The target is a DUF1857 family protein from Gammaproteobacteria.

Target sequence: MLPNQLSNRRLFVLLDFQHIIQVNDLEDKSLLVVTRPQLWQGLVLRARSPEKFNDALQCHSSDTEENQFVRRITAGHTKFQELVVMTPELKIETSTVLGIGQIFAESSSLIEEPEPNSLFVRFSYRRDFNRGENDIQMAEYLKTAYVQIDRDAIAMIRMLAMSKSLNSAVN

Starting minibinder sequence: DLATYLGGFIFLMRALGIPEEEVEEYAKMFEENLEDDEIRRDFSILIVLYFDSEEEAKEWLKERLEKLREKVKRRAS

Here is the predicted structure of the unmutated complex.
């Protein structure tokens, strides 16, 4: 039998989805302002140690080049191997390593700062998710789950910034 | 938003072979506890896990259904 992931987009429904989460609400004076370096360190922590954000996972990583590493994520008995490429204080991109029987999946986290300290993260996902039939409802379940997981991650990053567990340039 | 979580949870249980009478029971427990951040987070993780690895999601679902039942029992005592 041919490897099932070599013919992506022929046999699978492709999710192609993005959303934006606000990190700082500058109108709310009761909230600590997360700096861009703190947000970046939080995103890097999530990329290197996803188990700190999701207790279903274990992760081991190996650096390949500056700002690039391969991570092996284990969820119980299932293992994923992903390449992670970082553009410091701008974006993190992940993709599944091909040729080892894994589904196609890409994601990115892009920091956007339209005004000073008005920080947002744009999350993008492109992945196979075919479990038989193409269903708009199944895509909605998956999108809703990604949005919630990313909101929880941003909330965790804000919490770590408040406890000063992230590297801050000034404050 | 909450309706999507409930629909997704029901879908997940049916796809992973939970008998219908149990699906109805767990769906009620889930709906009544959606205000719990941990329950919503666990469900979101389970949905993504299902699309990553159906077999692993099945194992996790069993564990999370037991946790949900235990949490409901403690609140009822």
């Amino acid at each position: 039998m041919l490897p099932n992931q070599l013919s992506n987009r022929r046999l699978f429904v492709l999710l192609d989805f993005q959303h934006i989460i606000q990190v700082n609400d500058l109108e709310d004076k009761s909230l600590l302002v997360v700096t861009r370096p703190q947000l970046w360190q939080g995103l890097v922590l999530r990329a290197r140690s996803p188990e700190k954000f999701n207790d279903a996972l274990q992760c081991h990583s190996s650096d390949t080049e500056e700002n690039q590493f391969v991570r092996r994520i284990t969820a119980g008995h299932t293992k994923f191997q992903e390449l992670v490429v970082m553009t410091p204080e701008l974006k993190i991109e992940t993709s599944t390593v091909l040729g080892i029987g894994q589904i196609f999946a890409e994601s990115s986290s892009l920091i956007e700062e339209p005004e000073p300290n008005s920080l947002f993260v744009r999350f993008s996902y492109r992945r196979d998710f075919n479990r038989g039939e193409n269903d708009i409802q199944m895509a909605e379940y998956l999108k809703t789950a990604y949005v919630q997981i990313d909101r929880d991650a941003i909330a965790m990053i804000r919490m770590l910034a408040m406890s000063k567990s992230l590297n801050s340039a000034v404050n | 938003d909450l309706a999507t979580y409930l629909g997704g949870f029901i879908f997940l249980m049916r796809a992973l072979g939970i008998p219908e009478e149990e699906v109805e029971e767990y769906a009620k427990m889930f709906e009544e506890n959606l205000e719990d951040d941990e329950i919503r987070r666990d469900f979101s993780i389970l949905i993504v896990l299902y699309f990553d690895s159906e077999e692993e999601a099945k194992e996790w679902l069993k564990e999370r259904l037991e946790k949900l039942r235990e949490k409901v029992k403690r609140r009822a005592s």

All structures and outcomes here are computed rather than measured, with each effect drawn from comparing predicted interfaces.

## Mutant 1

In the binder's first helix, T4 rests on target Y141 and T144. Further along, binder D52 touches target F80 and forms a salt bridge with R127, while binder S53 hydrogen-bonds to target T78. Would T4->M + D52->E + S53->F make a stronger or a weaker candidate?

Prediction: Neither; it seems equivalent. M4 also reaches target E140, E52 keeps the salt bridge, and F53 trades the hydrogen bond for packing against target A75, T78 and F80. Gains and losses may cancel. The starting design remains the parent sequence.

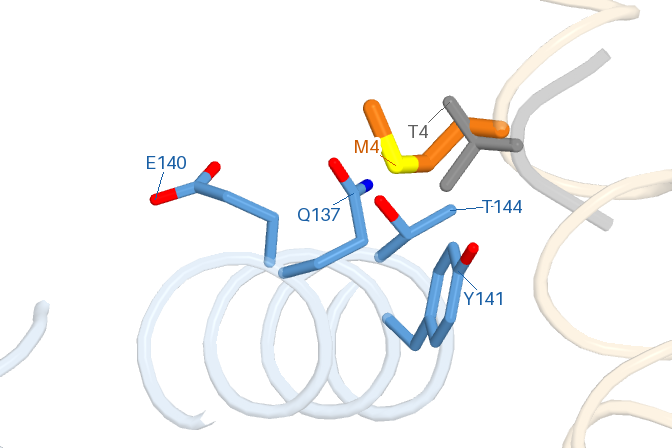
T4->M near target E140, Y141 and T144, with the old side chain gray, the new one orange and target residues blue. These views use one predicted model apiece and draw its polar contacts as dashes; the description keeps to bonds found in a majority of the models.

## Mutant 2

Binder G8, in helix 1, grazes target Y141. In helix 3, I45 leans on target N54 and L49 just reaches A75. Does predicted binding survive G8->P + I45->V + L49->A intact?

Prediction: No, it weakens greatly, and no reliable pose emerges. Proline lacks the backbone NH needed within a helix, so it may distort helix 1, though the other mutations could contribute. All are discarded.

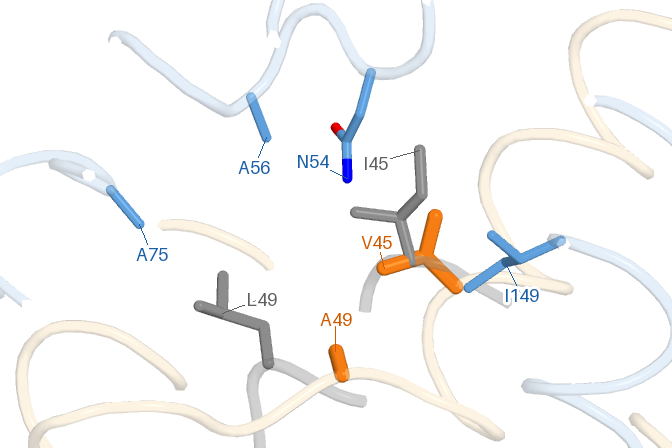
I45->V + L49->A laid onto the parent's pose, near target N54, A56, A75 and I149.

## Mutant 3

In helix 1, binder Y5 lies against target T144 and Q148 and hydrogen-bonds to the latter; G8 only skims target Y141. Which direction does binding move with Y5->H + G8->N?

Prediction: Sharply downward. The complex is too uncertain for its contacts to explain the drop or implicate either mutation. The parent sequence stands.

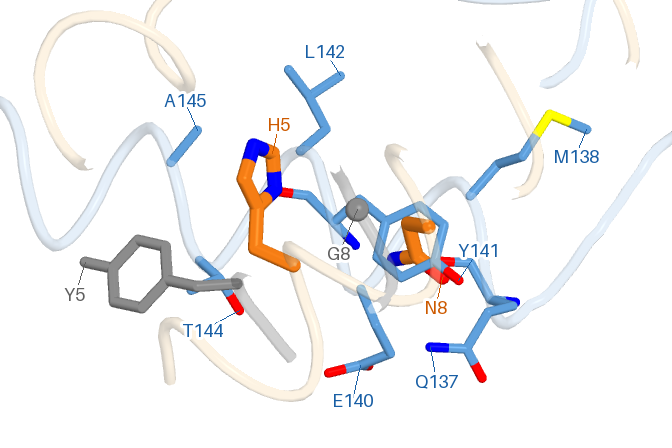
Y5->H + G8->N overlaid on the parent's pose, near target Y141, T144 and A145.

## Mutant 4

The binder's terminal D1 brushes target T144, G8 brushes Y141, and E54, in helix 3, forms a salt bridge with target R131. Could you say whether the binder attaches better after D1->M + G8->N + E54->G?

Prediction: Yes, it attaches better. N8 packs against target Y141 and hydrogen-bonds to its backbone, M1 grazes target R151, and G54 gives up the salt bridge. Binder W60 also settles onto target A75 and G76, so a small repositioning may help. G8->N alone evidently cannot explain mutant 3. This becomes the parent sequence.

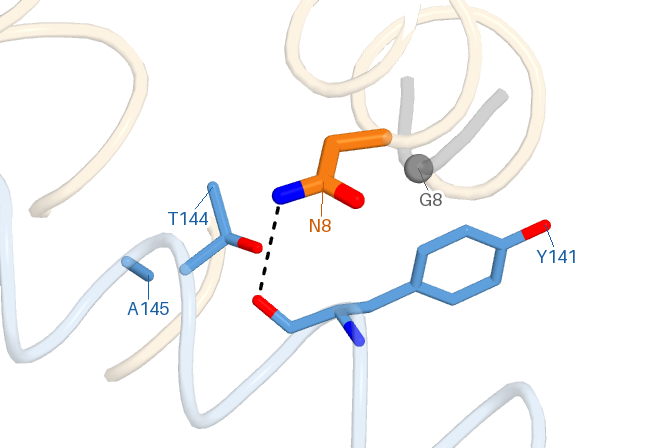
G8->N beside target Y141, T144 and A145.

## Mutant 5

Binder R40, in helix 3, lies against target Q148, while E56, in helix 4, has slight contact with target T78. Is R40->G + E56->L a stronger or a weaker candidate?

Prediction: Much weaker, it seems. G40 hardly reaches Q148, and L56 still only grazes T78. Glycine may both remove useful packing and loosen the helix, while leucine cannot hydrogen-bond through its side chain. Neither is kept.

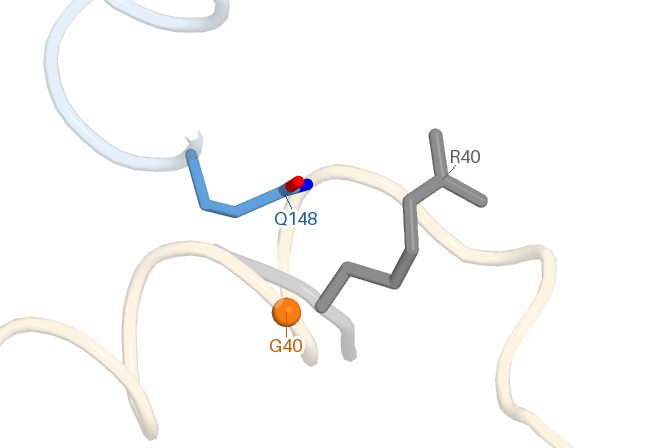
R40->G opposite target Q148.

## Mutant 6

Binder Y5 contacts target T144 and Q148. In helix 4, E55 skims target R131, and W60 covers target A56, A75 and G76. Does modelled binding come through Y5->T + E55->Q + W60->Y intact?

Prediction: Yes, about unchanged. T5 loses Q148 and Q55 has no lasting contact, but Y60 still covers A75 and G76 and hydrogen-bonds to the backbone of target A56. Another aromatic ring appears to suit this patch of small residues. Mutant 4 remains the parent sequence.

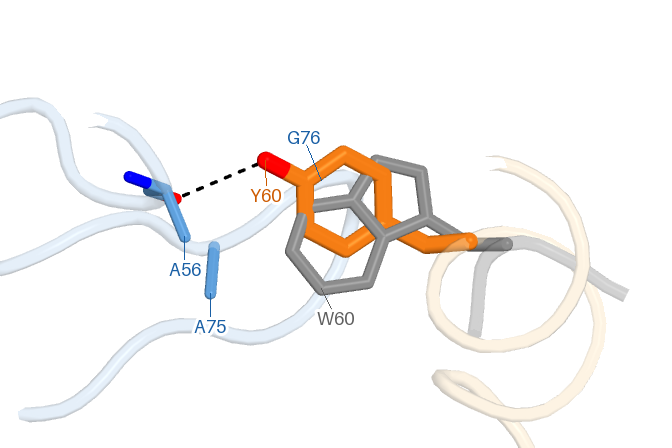
W60->Y against target A56, A75 and G76.

## Mutant 7

Binder M1 grazes target R151, and L49, in helix 3, sits at the edge of target A56, L57 and A75. Which way does binding move with M1->L + L49->K?

Prediction: Far downward, with no dependable pose. A positive charge may be unwelcome beside those nonpolar residues, but the old contacts are too slight to settle the cause. Both mutations are dropped.

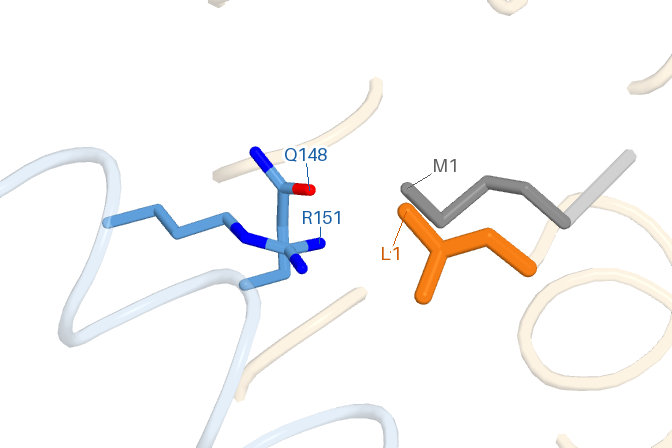
M1->L placed on the parent's pose, near target Q148 and R151.

## Mutant 8

Binder F51, in helix 3, nestles among target F129, M138 and L142, its backbone hydrogen-bonded to R127. Binder D52 pairs with target R127, and R64, in helix 4, pairs with target D55 and touches A56. Does the binder attach better after F51->K + D52->E + R64->F?

Prediction: No, it attaches far less well and cannot be placed reliably. Since mutant 1 tolerates D52->E, likelier causes are a lysine charge in a greasy pocket and the loss of R64's salt bridge. The parent sequence is unchanged.

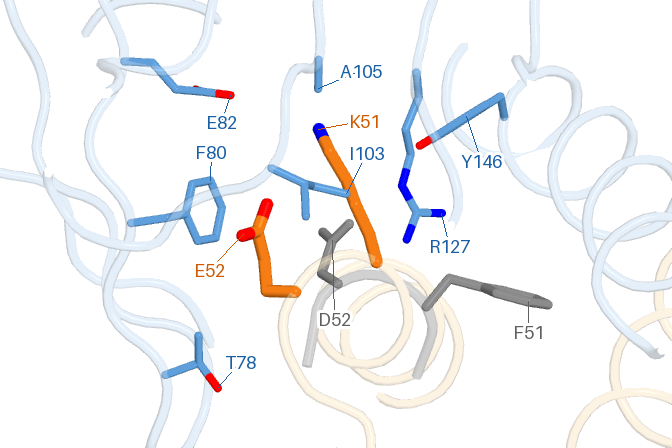
F51->K + D52->E near target F80, R127 and Y146.

## Mutant 9

Binder D37, in helix 3, makes no lasting target contact, and A57, in helix 4, just reaches target T78. Would D37->R + A57->D be a stronger or a weaker candidate?

Prediction: Stronger, it seems. R37 forms a salt bridge with target D152 and touches A155. D57 tucks against target G76 and H77 and hydrogen-bonds to the backbones and side chains of H77 and T78. Both positions acquire complementary polar partners, so either could drive the gain. This is the new parent sequence.

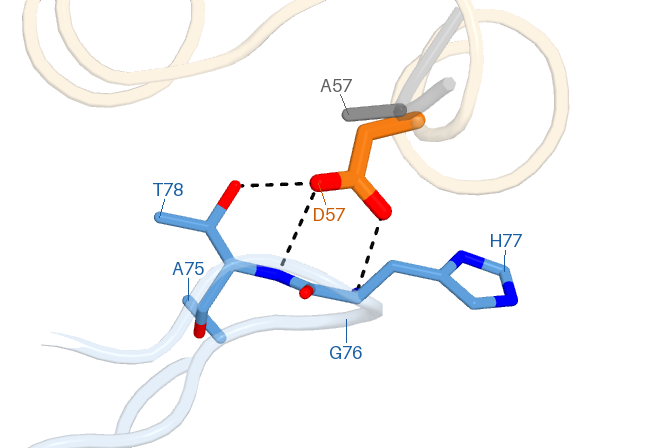
A57->D beside target A75, G76, H77 and T78.

## Mutant 10

Binder Y5 hydrogen-bonds to target Q148, D57 bonds to H77 and T78, and W60 spans target A56, A75 and G76. Does predicted binding survive Y5->F + D57->A + W60->M intact?

Prediction: No, it weakens. F5 still touches Q148 but has no hydroxyl to bond with, A57 loses its hydrogen bonds, and M60 retains only G76. Since mutant 6 tolerates losing Y5's bond, helix 4's looser hold is the likelier cause. Nothing is carried forward.

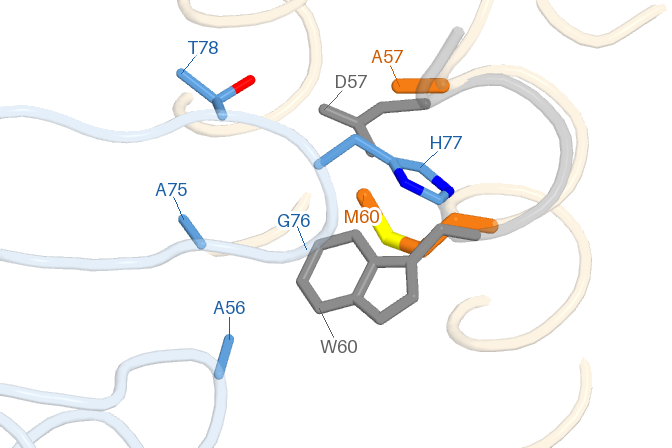
D57->A + W60->M facing target A56, A75, G76, H77 and T78.

## Mutant 11

Near the binder's N terminus, L2 has no stable target contact, while N8 bonds to target Y141 and touches T144. Binder D57 bonds to target H77 and T78. Where does binding go with L2->F + N8->G + D57->N?

Prediction: Upward. N57 keeps hydrogen bonds to T78 and the H77 backbone and, as an amide that can also donate, adds one to the backbone of target A75. F2 stays off the interface. With glycine restored, binder T4 and G7 regain contact with target Y141, perhaps because helix 1 sits closer. The credit cannot be divided, and all three enter the parent sequence.

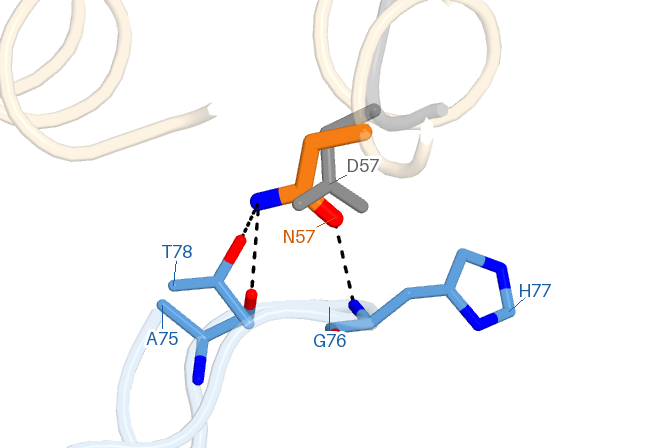
D57->N next to target A75, G76, H77 and T78.

## Mutant 12

In helix 3, binder Y50 has no persistent contact, while F51 fills the pocket of target F129, M138 and L142. Can you say whether the binder attaches better after Y50->D + F51->Y?

Prediction: No, it attaches less well. D50 makes no stable contact either. Y51 stays in the pocket and bonds to the backbone of target N130, but the backbone bond to target R127 disappears. Accommodating the hydroxyl may shift the helix, or aspartate may destabilize it. Both are left behind.

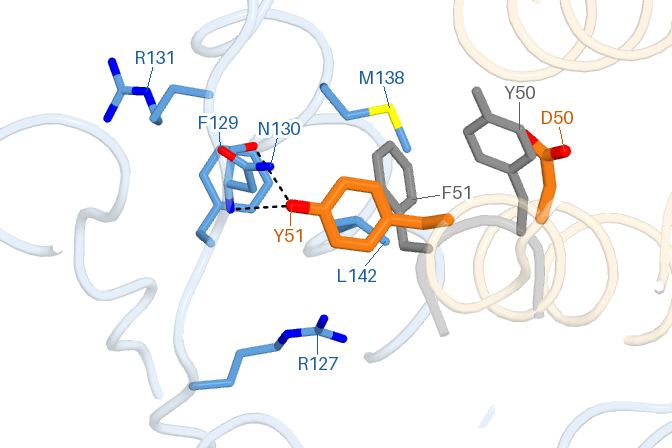
Y50->D + F51->Y near target R127, F129, N130, M138 and L142.

## Mutant 13

Binder I45 touches target N54 and I149, Y50 lacks a stable partner, and N57 bonds to target A75, H77 and T78. Is I45->D + Y50->F + N57->D a stronger or a weaker candidate?

Prediction: Neither; it looks equivalent. D45 keeps only N54, F50 gains packing and a backbone bond with target R131, and D57 again bonds to H77 and T78. Either short polar side chain appears workable at 57. Mutant 11 remains the parent sequence.

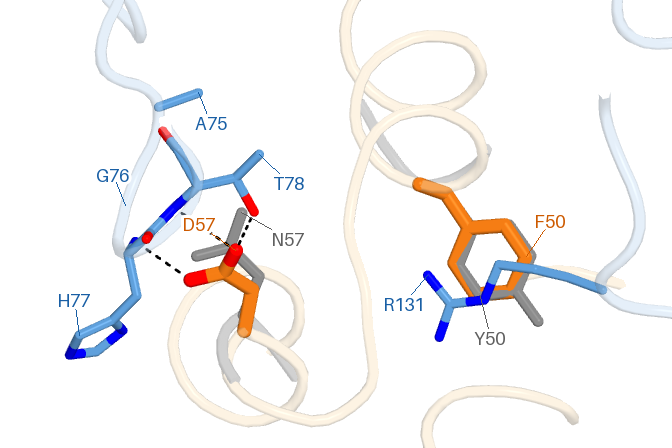
Y50->F + N57->D with target R131 and A75 through T78.

## Mutant 14

Binder Y5 contacts target T144 and Q148. R37 pairs with target D152 and bonds to the R151 backbone, while Y50 has no regular partner. Does computed binding withstand Y5->K + R37->P + Y50->H?

Prediction: Yes, it holds about level. K5 preserves the T144 packing and the hydrogen bond to Q148, while P37 and H50 have no lasting contacts. R37's salt bridge thus looks dispensable, hinting that position 57 matters more in mutant 9. The parent sequence stays.

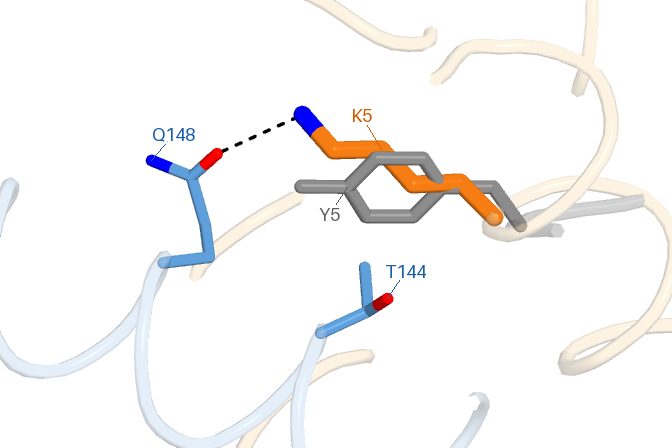
Y5->K beside target T144 and Q148.

## Mutant 15

Along helix 3, binder I45 meets target N54 and I149, L49 skims A56, L57 and A75, and F51 sits against F129, M138 and L142. Which direction does binding take with I45->V + L49->E + F51->M?

Prediction: Nowhere; it stays flat. V45 retains I149, and E49 only brushes target N54 and A56, so a charge as such is tolerable there. M51 loses F129 but keeps M138, L142 and the backbone bond to target R127, suggesting that the pocket needs nonpolar bulk more than a ring. None is adopted.

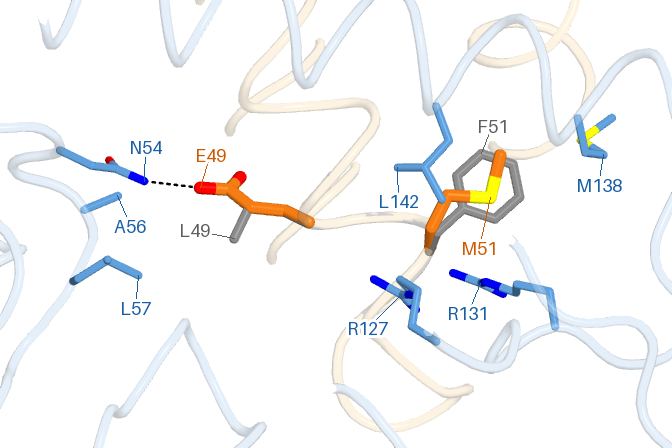
L49->E + F51->M near target N54, A56, R127, M138 and L142.

## Mutant 16

Binder F11, in helix 1, rests on target M138 and Y141. In helix 3, S44 fits against target A145, Q148 and I149, and I45 touches N54 and I149. Does the binder attach better after F11->L + S44->T + I45->L?

Prediction: No, far less well. L11 keeps the same partners and L45 adds target L57, but T44 loses Q148. Binder R40 also loses its bond to Q148, and G7 its bond to Y141. Threonine's extra methyl may crowd a tight spot, or leucine may replace F11's ring poorly. The set is discarded.

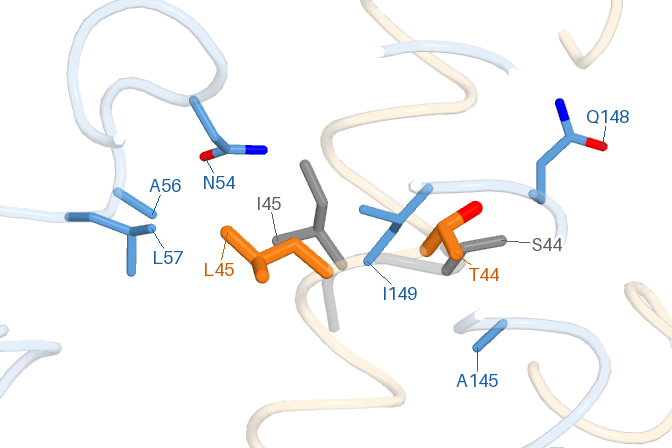
S44->T + I45->L near target N54, L57, A145, Q148 and I149.

## Mutant 17

Binder I45 lies against target N54 and I149, and S53, in the loop after helix 3, grazes target T78. Would I45->H + S53->Y make a stronger or a weaker candidate?

Prediction: Neither; it appears comparable. H45 keeps both partners and adds a hydrogen bond to N54, while Y53 covers target A75, T78 and F80. Binder N57 loses its bond to A75, possibly offsetting these gains. The parent sequence is retained.

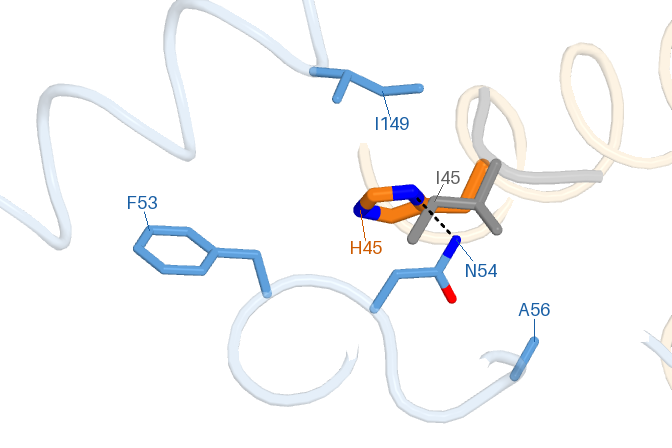
I45->H beside target F53, N54, A56 and I149.

## What the predictions favor

The best design is mutant 11, predicted to bind far better than the start and with a confidently modelled interface. Its net mutations are D1->M + L2->F + D37->R + E54->G + A57->N.

Final sequence: MFATYLGGFIFLMRALGIPEEEVEEYAKMFEENLEDREIRRDFSILIVLYFDSGEENKEWLKERLEKLREKVKRRAS

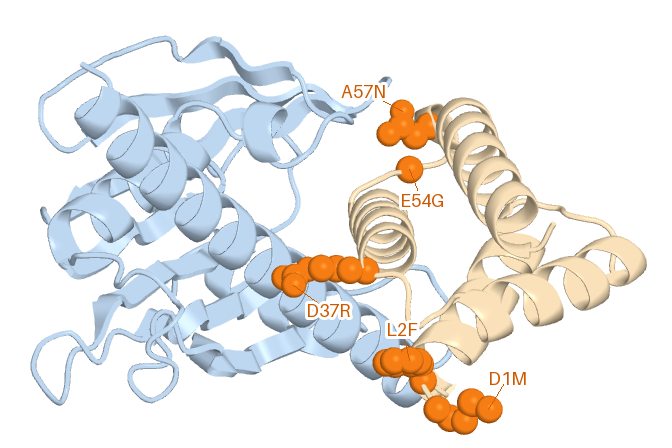
The final complex, with the target pale blue, the binder pale orange and side chains that differ from the start as orange spheres.

The predictions favor a largely nonpolar center on helix 3: binder I47 and V48 against target L142, A145, Y146 and I149, a small serine at 44, and phenylalanine or methionine at 51. On helix 1, binder T4, G7 and F11 gather around target Y141.

Around that center, they favor asparagine or aspartate at binder 57 to hydrogen-bond with target H77 and T78, and an aromatic at 60 over target A75 and G76. Binder R40 and E56 supply further hydrogen bonds, and an acid at 52 pairs with target R127. Binder positions 5, 37, 45, 50 and 53 accept varied side chains.

Judging only from combined mutations, the changes to avoid in the binder include proline at 8, glycine at 40, threonine at 44, lysine at 49, lysine or tyrosine at 51, and removing the polar side chain at 57.